# Designing a minibinder for YifE

The target is UPF0438 protein YifE from Gallaecimonas.

Target sequence: MQTSFVSSKRFFDQKHFPHGFARSGDFTRSEANLLEAHGQSLQALASGLLSPATAEEHQFLETCQGTRQPASALEKVWAKYQRILDNRKRVLTLCDDWASLRNAKARYDEPDDSSED

Starting binder: SLERKRERILRLTERLLPEIRDPEDRRDILAYYRAARRDPEKAYVYALMQFLSIWSYFSQNVPGYKRNPDIRELVRVFNEIRAEYHEQEANQ

Modelled complex:
């Protein structure tokens, strides 16, 4: 028996949402509940850790790749979450993330087996 | 074969467990492993939960975990199991 977006633990983002999603002011309770229940599996799929295995998981990945608009509640909340993170990243980029990333290029972008997963 | 891949997952899990310092995480990972062996009908779902729990611990607690060769092999082998499982489902 198989269901889409199986997760083993509640999903948290301590770095960007240290008090949880519901208390952040960015998400409704329904959205926060979806992220907490499924965010582990959504992140695993979006990062390439897991290959998609069901039609819903394939459709989700198409939204991550930009070839399909988010339609389901899960797809919409994940897209919203990523948009918020991207906006926060752009603000921090003015601070110095770009310079830090350029200076660290050799440490992370070396052509080695860790990059080629 | 699926049996050989399951054995590989077991050996990788055994090598990784000492790095998992949180007793609750170790206990949960072992519980999923045992559940998968006891319940063939749900074995894949428990194996998926075991895999996700290992990844979740390492991604949250071990900087540079993506370079760990045991983690990389675990990801590779588990995705092969996942592909075979869903190929089987598509043929039924």
């Amino acid at each position: 028996m198989q269901t889409s977006f199986v997760s083993s633990k509640r999903f948290f983002d301590q770095k960007h949402f240290p008090h949880g999603f519901a208390r952040s002011g960015d998400f409704t309770r329904s959205e926060a509940n979806l992220l907490e229940a499924h965010g582990q599996s959504l992140q695993a799929l979006a990062s390439g850790l897991l290959s998609p295995a069901t039609a819903e998981e394939h459709q989700f990945l198409e939204t991550c790749q930009g070839t399909r608009q988010p339609a389901s509640a899960l797809e919409k909340v994940w897209a919203k979450y990523q948009r918020i993170l991207d906006n926060r990243k752009r603000v921090l980029t003015l601070c110095d993330d770009w310079a830090s990333l350029r200076n660290a290029k050799a440490r992370y972008d070396e052509p080695d087996d860790s990059s080629e997963d | 074969s699926l049996e050989r891949k399951r054995e590989r997952i077991l050996r990788l899990t055994e090598r990784l467990l000492p790095e998992i310092r949180d007793p609750e995480d170790r206990r949960d990972i072992l519980a999923y492993y045992r559940a998968a062996r006891r319940d063939p009908e749900k074995a894949y779902v428990y194996a998926l939960m075991q895999f996700l729990s290992i990844w979740s611990y390492f991604s949250q607690n071990v900087p540079g975990y993506k370079r760990n060769p045991d983690i990389r092999e675990l990801v590779r082998v588990f995705n092969e199991i996942r592909a075979e499982y869903h190929e089987q489902e598509a043929n039924q």

Every structure and binding effect here is inferred by computation rather than observed.

## F51V and H86I

Assume F51V and H86I are introduced into the binder. Is binding predicted to drop? Yes, sharply, so the starting design remains the incumbent.

F51, in the binder's third helix, rests against target L49 and L50, while H86, in the fourth, lies against target A53. The candidate cannot be placed reliably on the target. Valine may be too short to replace the phenyl ring, but either change could be responsible.

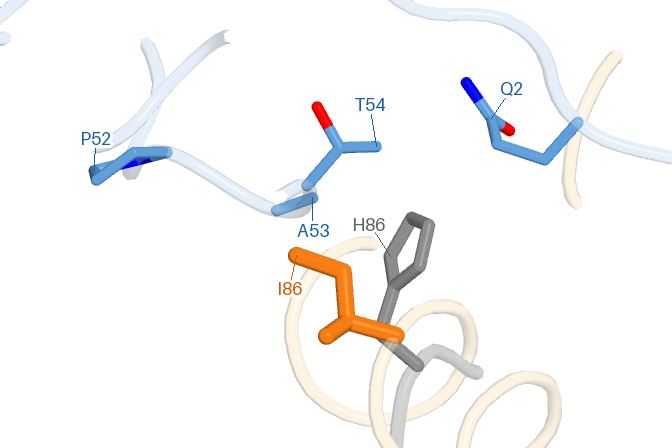
H86I overlaid on the incumbent's pose near target P52, A53 and T54, with the old side chain gray, the new one orange and target residues blue. These views use one predicted model apiece and draw its polar contacts as dashes; some don't hold up in repeat predictions, and the text doesn't count them.

## S53A

Does S53A make this a weaker binder in the model? Yes, much weaker, and the change is dropped.

The hydroxyl of binder S53, in the third helix, hydrogen-bonds to target S8. Alanine reaches S8 only through a backbone hydrogen bond. Since little else distinguishes the two residues, the hydroxyl appears to be an important anchor.

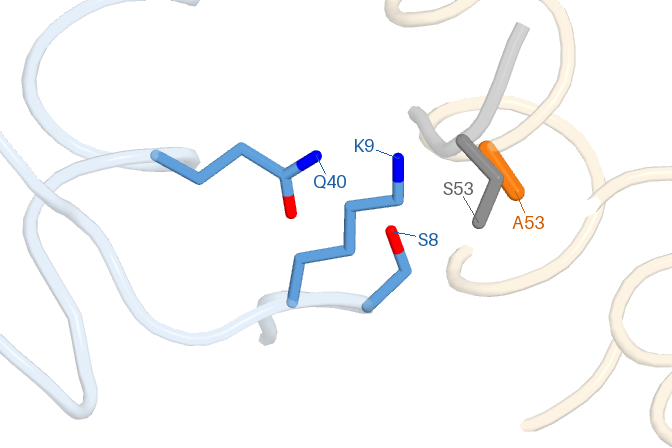
S53A with target S8, K9 and Q40.

## I9A and E89K

Are I9A and E89K expected to compromise recognition of the target? No, predicted recognition improves, and this candidate becomes the incumbent.

Neither position, in the binder's first and fourth helices respectively, touches the target consistently before or after. Elsewhere, binder N79 gains packing against target L50, and binder H86 against target T54. The smaller side chain or the reversed charge may help indirectly, but their effects cannot be separated.

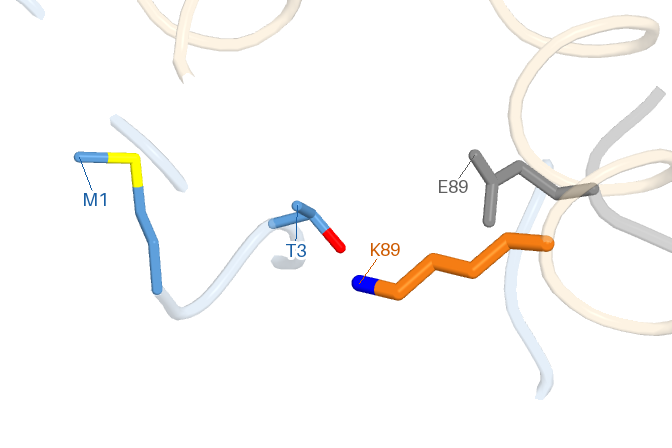
E89K with target M1 and T3.

## D25Y and L52Q

Does the D25Y and L52Q variant enhance predicted binding? No, it greatly reduces it, and the incumbent stays.

Binder D25, in the second helix, forms a salt bridge with target K9, whereas uncharged tyrosine merely leans on it, and binder D28 takes up the pairing. In the third helix, glutamine keeps L52's packing against target Q40 but loses the backbone hydrogen bond there, bonding instead to the backbone of target V6 and S8. Binder L48 also loses target L50, and binder F51 loses target L49. The new polar contacts seem a poor trade, though neither change is tested alone.

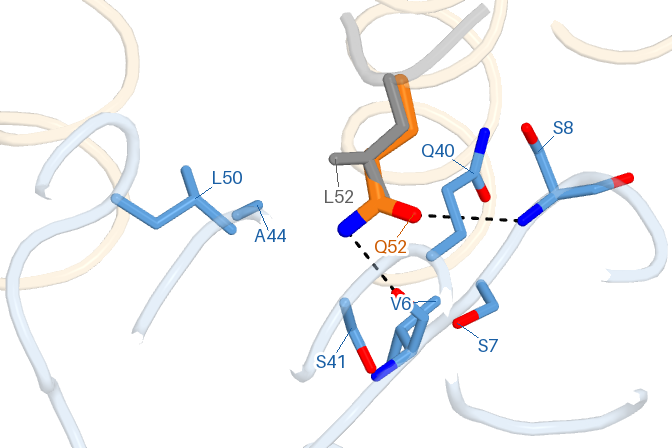
L52Q with target V6, S8 and Q40.

## V75L

Suppose the binder carries V75L. Is binding predicted to fall? Yes, steeply, so valine stays.

Both side chains pack against target L49 from the binder's fourth helix, but in the candidate binder L48 loses contact with target L50. The longer leucine may crowd a snug site, although the contacts alone hardly explain so large a loss.

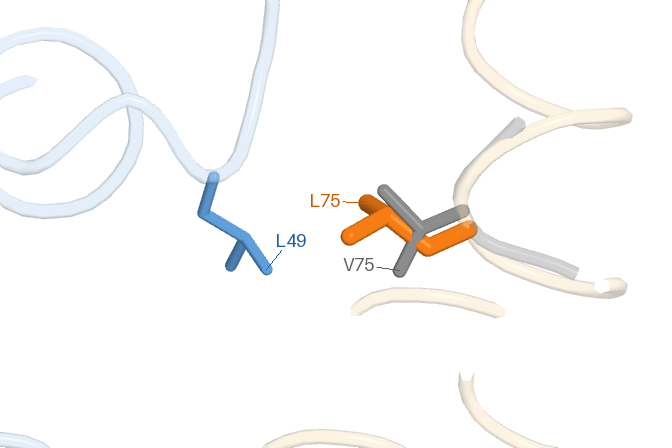
V75L with target L49.

## F51Y and N79Y

Do F51Y and N79Y make a weaker binder by prediction? Yes, a far weaker one, and both are discarded.

Binder F51 covers target L49 and L50. Binder N79, in the fourth helix, hydrogen-bonds to the backbone of target L49 and S51 and packs against L50 and S51. No dependable bound arrangement emerges for the candidate. A bulky tyrosine probably cannot reproduce the compact amide's bonds, but the change at 51 may contribute too.

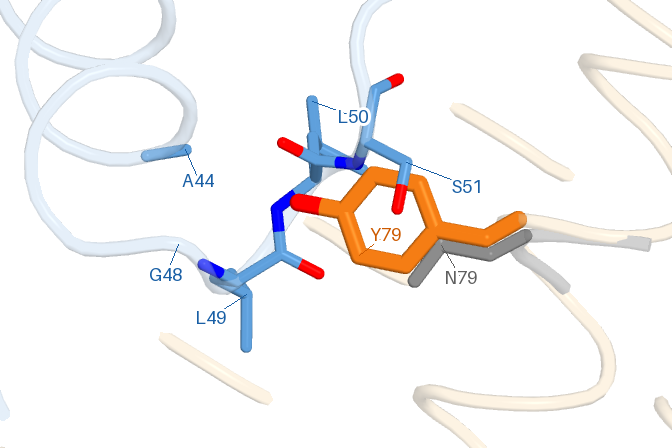
N79Y overlaid on the incumbent's pose near target L49, L50 and S51.

## F51Y and K66R

Does F51Y combined with K66R compromise modelled recognition? Yes, severely, and the incumbent holds.

The tyrosine keeps its packing on target L50 but trades packing on target L49 for a hydrogen bond to that residue's backbone. At target Q40, binder S56 gains a hydrogen bond while binder L52 loses its packing. Binder position 66, in a loop, makes no lasting contact with either side chain. Suspicion therefore falls on placing a hydroxyl in a greasy patch, without proof.

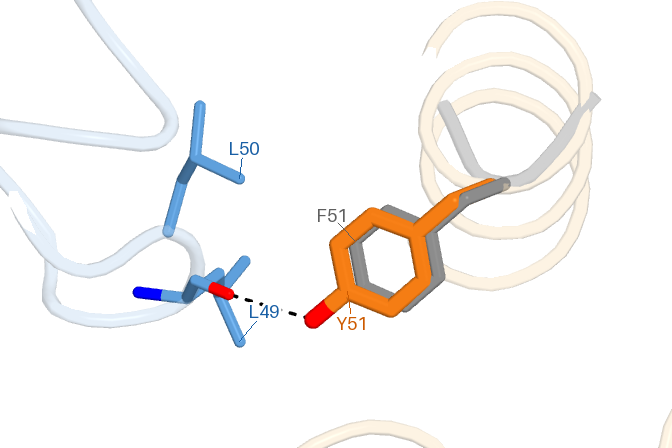
F51Y with target L49 and L50.

## S59I and N79H

Are S59I and N79H predicted to enhance binding? No, they reduce it greatly, and neither is kept.

Binder S59, in the third helix, has no regular partner on the target, whereas binder N79 holds the backbone of target L49 and S51. The candidate's placement is too uncertain to read contacts from. Histidine can hydrogen-bond, but its ring may have the wrong geometry here, and the isoleucine cannot be cleared of blame.

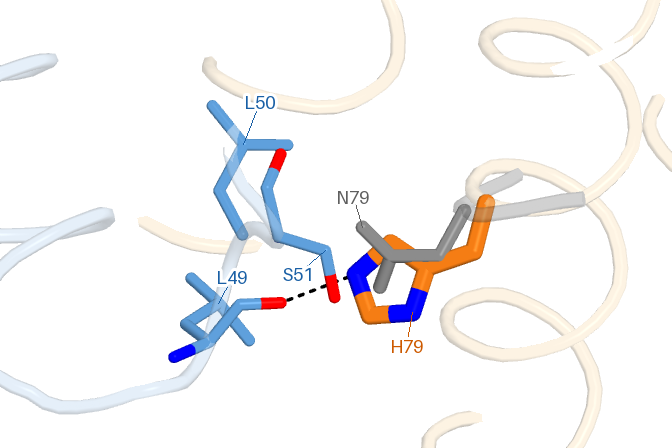
N79H with target L49, L50 and S51.

## S56F

Imagine introducing S56F. Is binding predicted to drop? Yes, it drops, and serine is retained.

Binder S56, in the third helix, only grazes target K9 and Q40. Phenylalanine packs against Q40, and binder H86 gains target T3. These added contacts do not explain the decline, though a large nonpolar ring may suit such polar neighbors poorly.

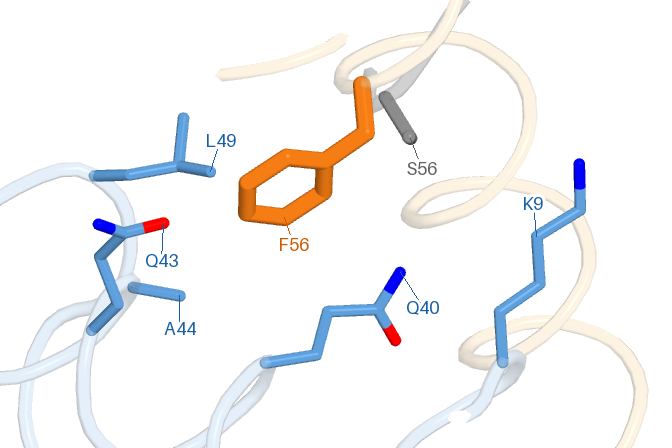
S56F with target K9 and Q40.

## L48M and K66H

Do L48M and K66H weaken the binder in the model? No, predicted binding is about level, and the incumbent is unchanged.

Binder L48, in the third helix, touches target V6 and L50, while methionine keeps only V6. Binder position 66 still has no stable contact, and binder H86 picks up target T3. Another flexible hydrophobic residue seems tolerable at 48, and its contact with target L50 looks dispensable.

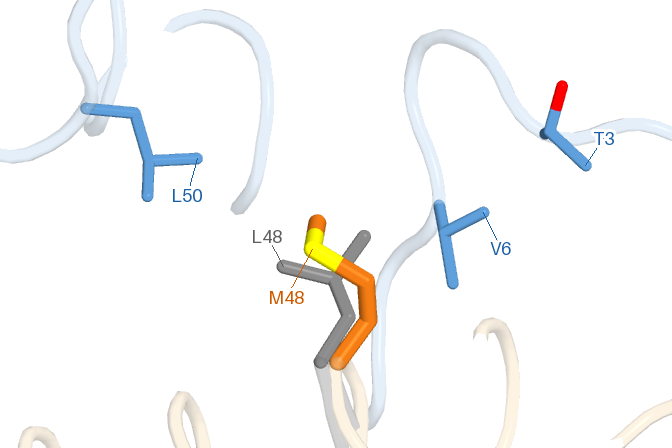
L48M with target V6 and L50.

## V75A

Is V75A expected to compromise recognition? Yes, predicted recognition suffers, though less than with leucine, and valine again stays.

Alanine scarcely reaches target L49, against which binder V75 packs. With both a smaller and a larger side chain faring worse, this position appears to select for size as well as hydrophobicity.

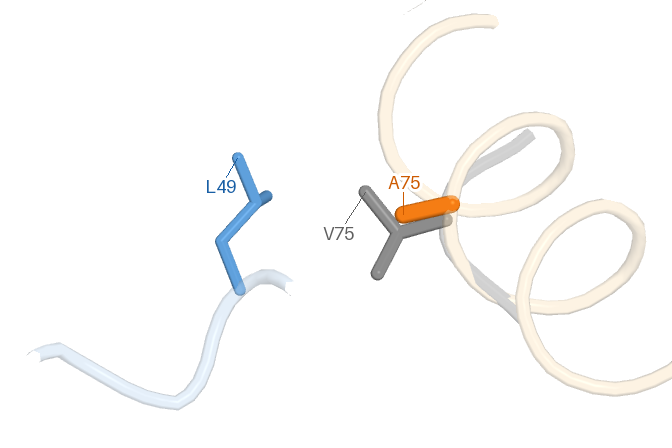
V75A with target L49.

## L48I and L52K

Does the L48I and L52K variant enhance computed binding? No, it lowers it drastically and is set aside.

In the incumbent, binder L48 meets target V6 and L50, and binder L52 lies against target Q40, with a backbone hydrogen bond to it. The candidate finds no convincing position on the target. Burying lysine's charge could be costly, as could isoleucine's branching close to the helix backbone.

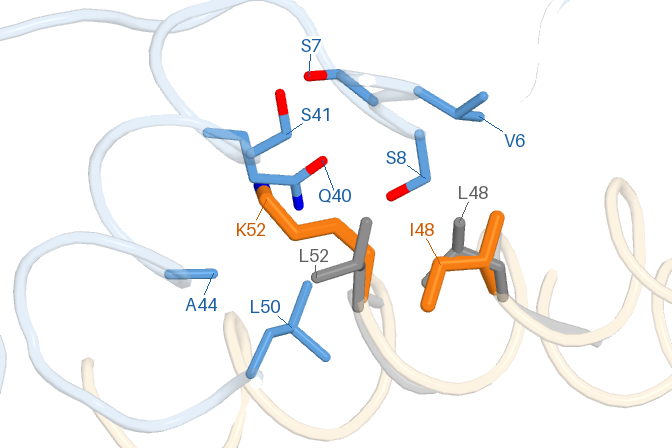
L52K and L48I overlaid on the incumbent's pose near target V6, Q40 and L50.

## H86M

Assume H86M is made. Is binding predicted to decline? Yes, by a wide margin, so histidine remains.

Methionine packs against target A53 and T54 just as binder H86 does, while binder Y44 loses its contact with target T3. The flat, polar ring may position this end of the fourth helix better than a flexible chain, but the contacts leave the size of the effect unexplained.

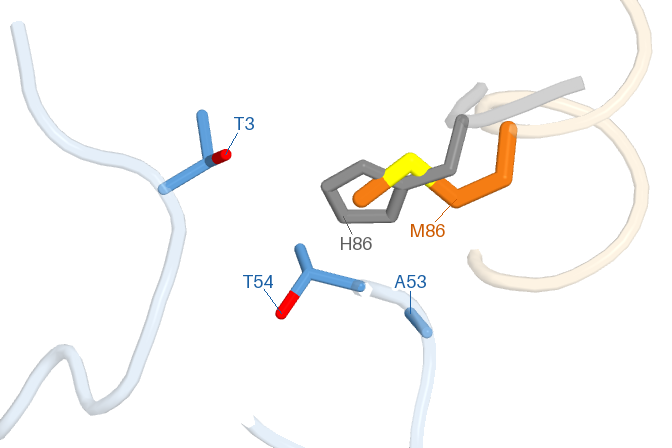
H86M with target T3, A53 and T54.

## I71F

Does I71F yield a weaker binder by prediction? No, a stronger one, which becomes the incumbent.

Binder I71, in the fourth helix, makes no sustained contact with the target. Phenylalanine reaches target L49, joining binder F51, W55 and V75 around it. Burying that leucine more fully plausibly explains the gain, which comes even though binder L48 lets go of target L50.

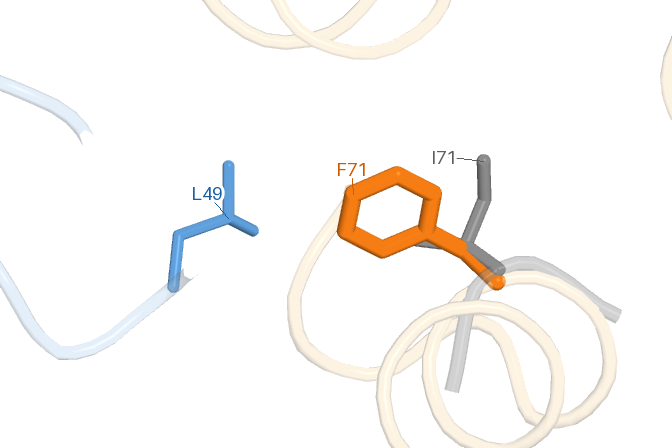
I71F with target L49.

## L52E

Does L52E compromise predicted recognition? Yes, profoundly, and leucine is kept.

The incumbent's L52 packs against target Q40 and bonds to it through the backbone, but with glutamate the model settles on no reliable complex. This time the change stands alone. Together with the glutamine and lysine candidates, it suggests that the site is too enclosed to accept a polar side chain.

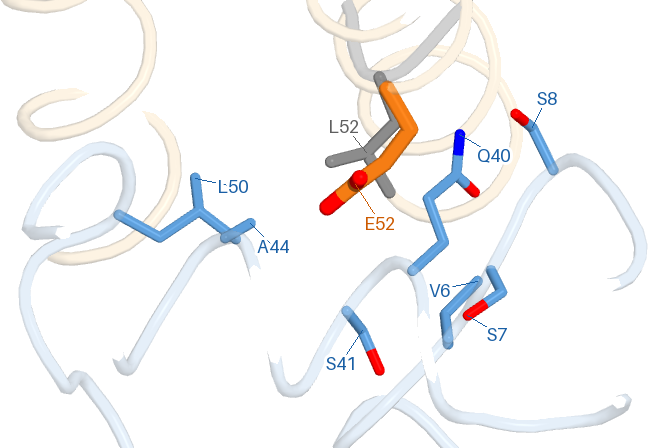
L52E overlaid on the incumbent's pose near target V6, S8 and Q40.

## M49K and F78M

Does the M49K and F78M variant enhance predicted binding? Yes, and it becomes the incumbent.

In the binder's third helix, lysine packs against target V6 and S8 as methionine does, perhaps using its hydrocarbon stem while its charge stays in water. Binder F78, which touches target L50 in the starting design, has no persistent contact by now, and neither does its replacement. Binder H86 gains target T3, and binder L52 loses its packing on target Q40. These shifts do not clearly explain the gain or assign it to either change.

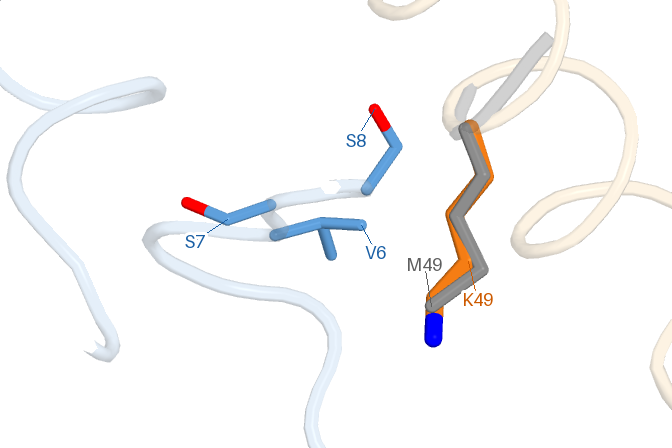
M49K with target V6, S7 and S8.

## The resulting design

The best design carries I9A, M49K, I71F, F78M and E89K. It is predicted to bind far better than the start, with a confidently modelled interface.

Final sequence: SLERKRERALRLTERLLPEIRDPEDRRDILAYYRAARRDPEKAYVYALKQFLSIWSYFSQNVPGYKRNPDFRELVRVMNEIRAEYHEQKANQ

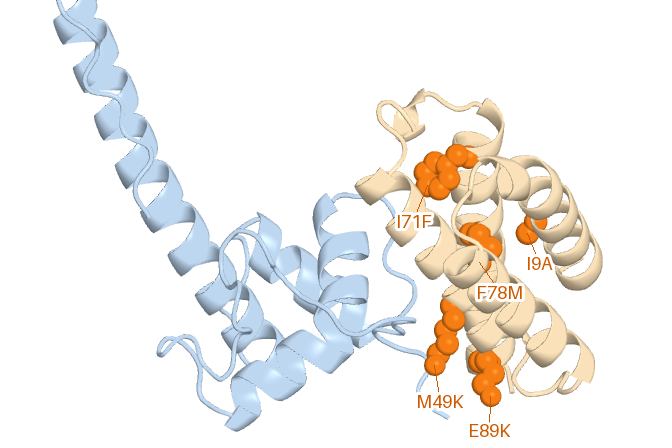
The whole final complex, with the target pale blue, the binder pale orange and side chains that differ from the start as orange spheres.

## What this target wants

The predictions favor a close hydrophobic fit around target L49 and L50, supplied by binder F51, W55, F71 and V75. An aromatic ring helps at 71, while valine beats both alanine and leucine at 75.

They also favor well-placed polar groups: the hydroxyl of binder S53 at target S8, the amide of binder N79 at the backbone of target L49 and S51, and histidine at binder 86 beside target A53 and T54. Binder D25 and R82 retain salt bridges to target K9 and E57, although their individual worth is untested. Against target V6, binder positions 48 and 49 appear more forgiving, provided they offer hydrocarbon to pack with.

The predictions argue against polar or charged replacements for binder L52 and against phenylalanine at 56. Replacing binder F51 or N79 also looks risky, though that evidence comes only from paired changes.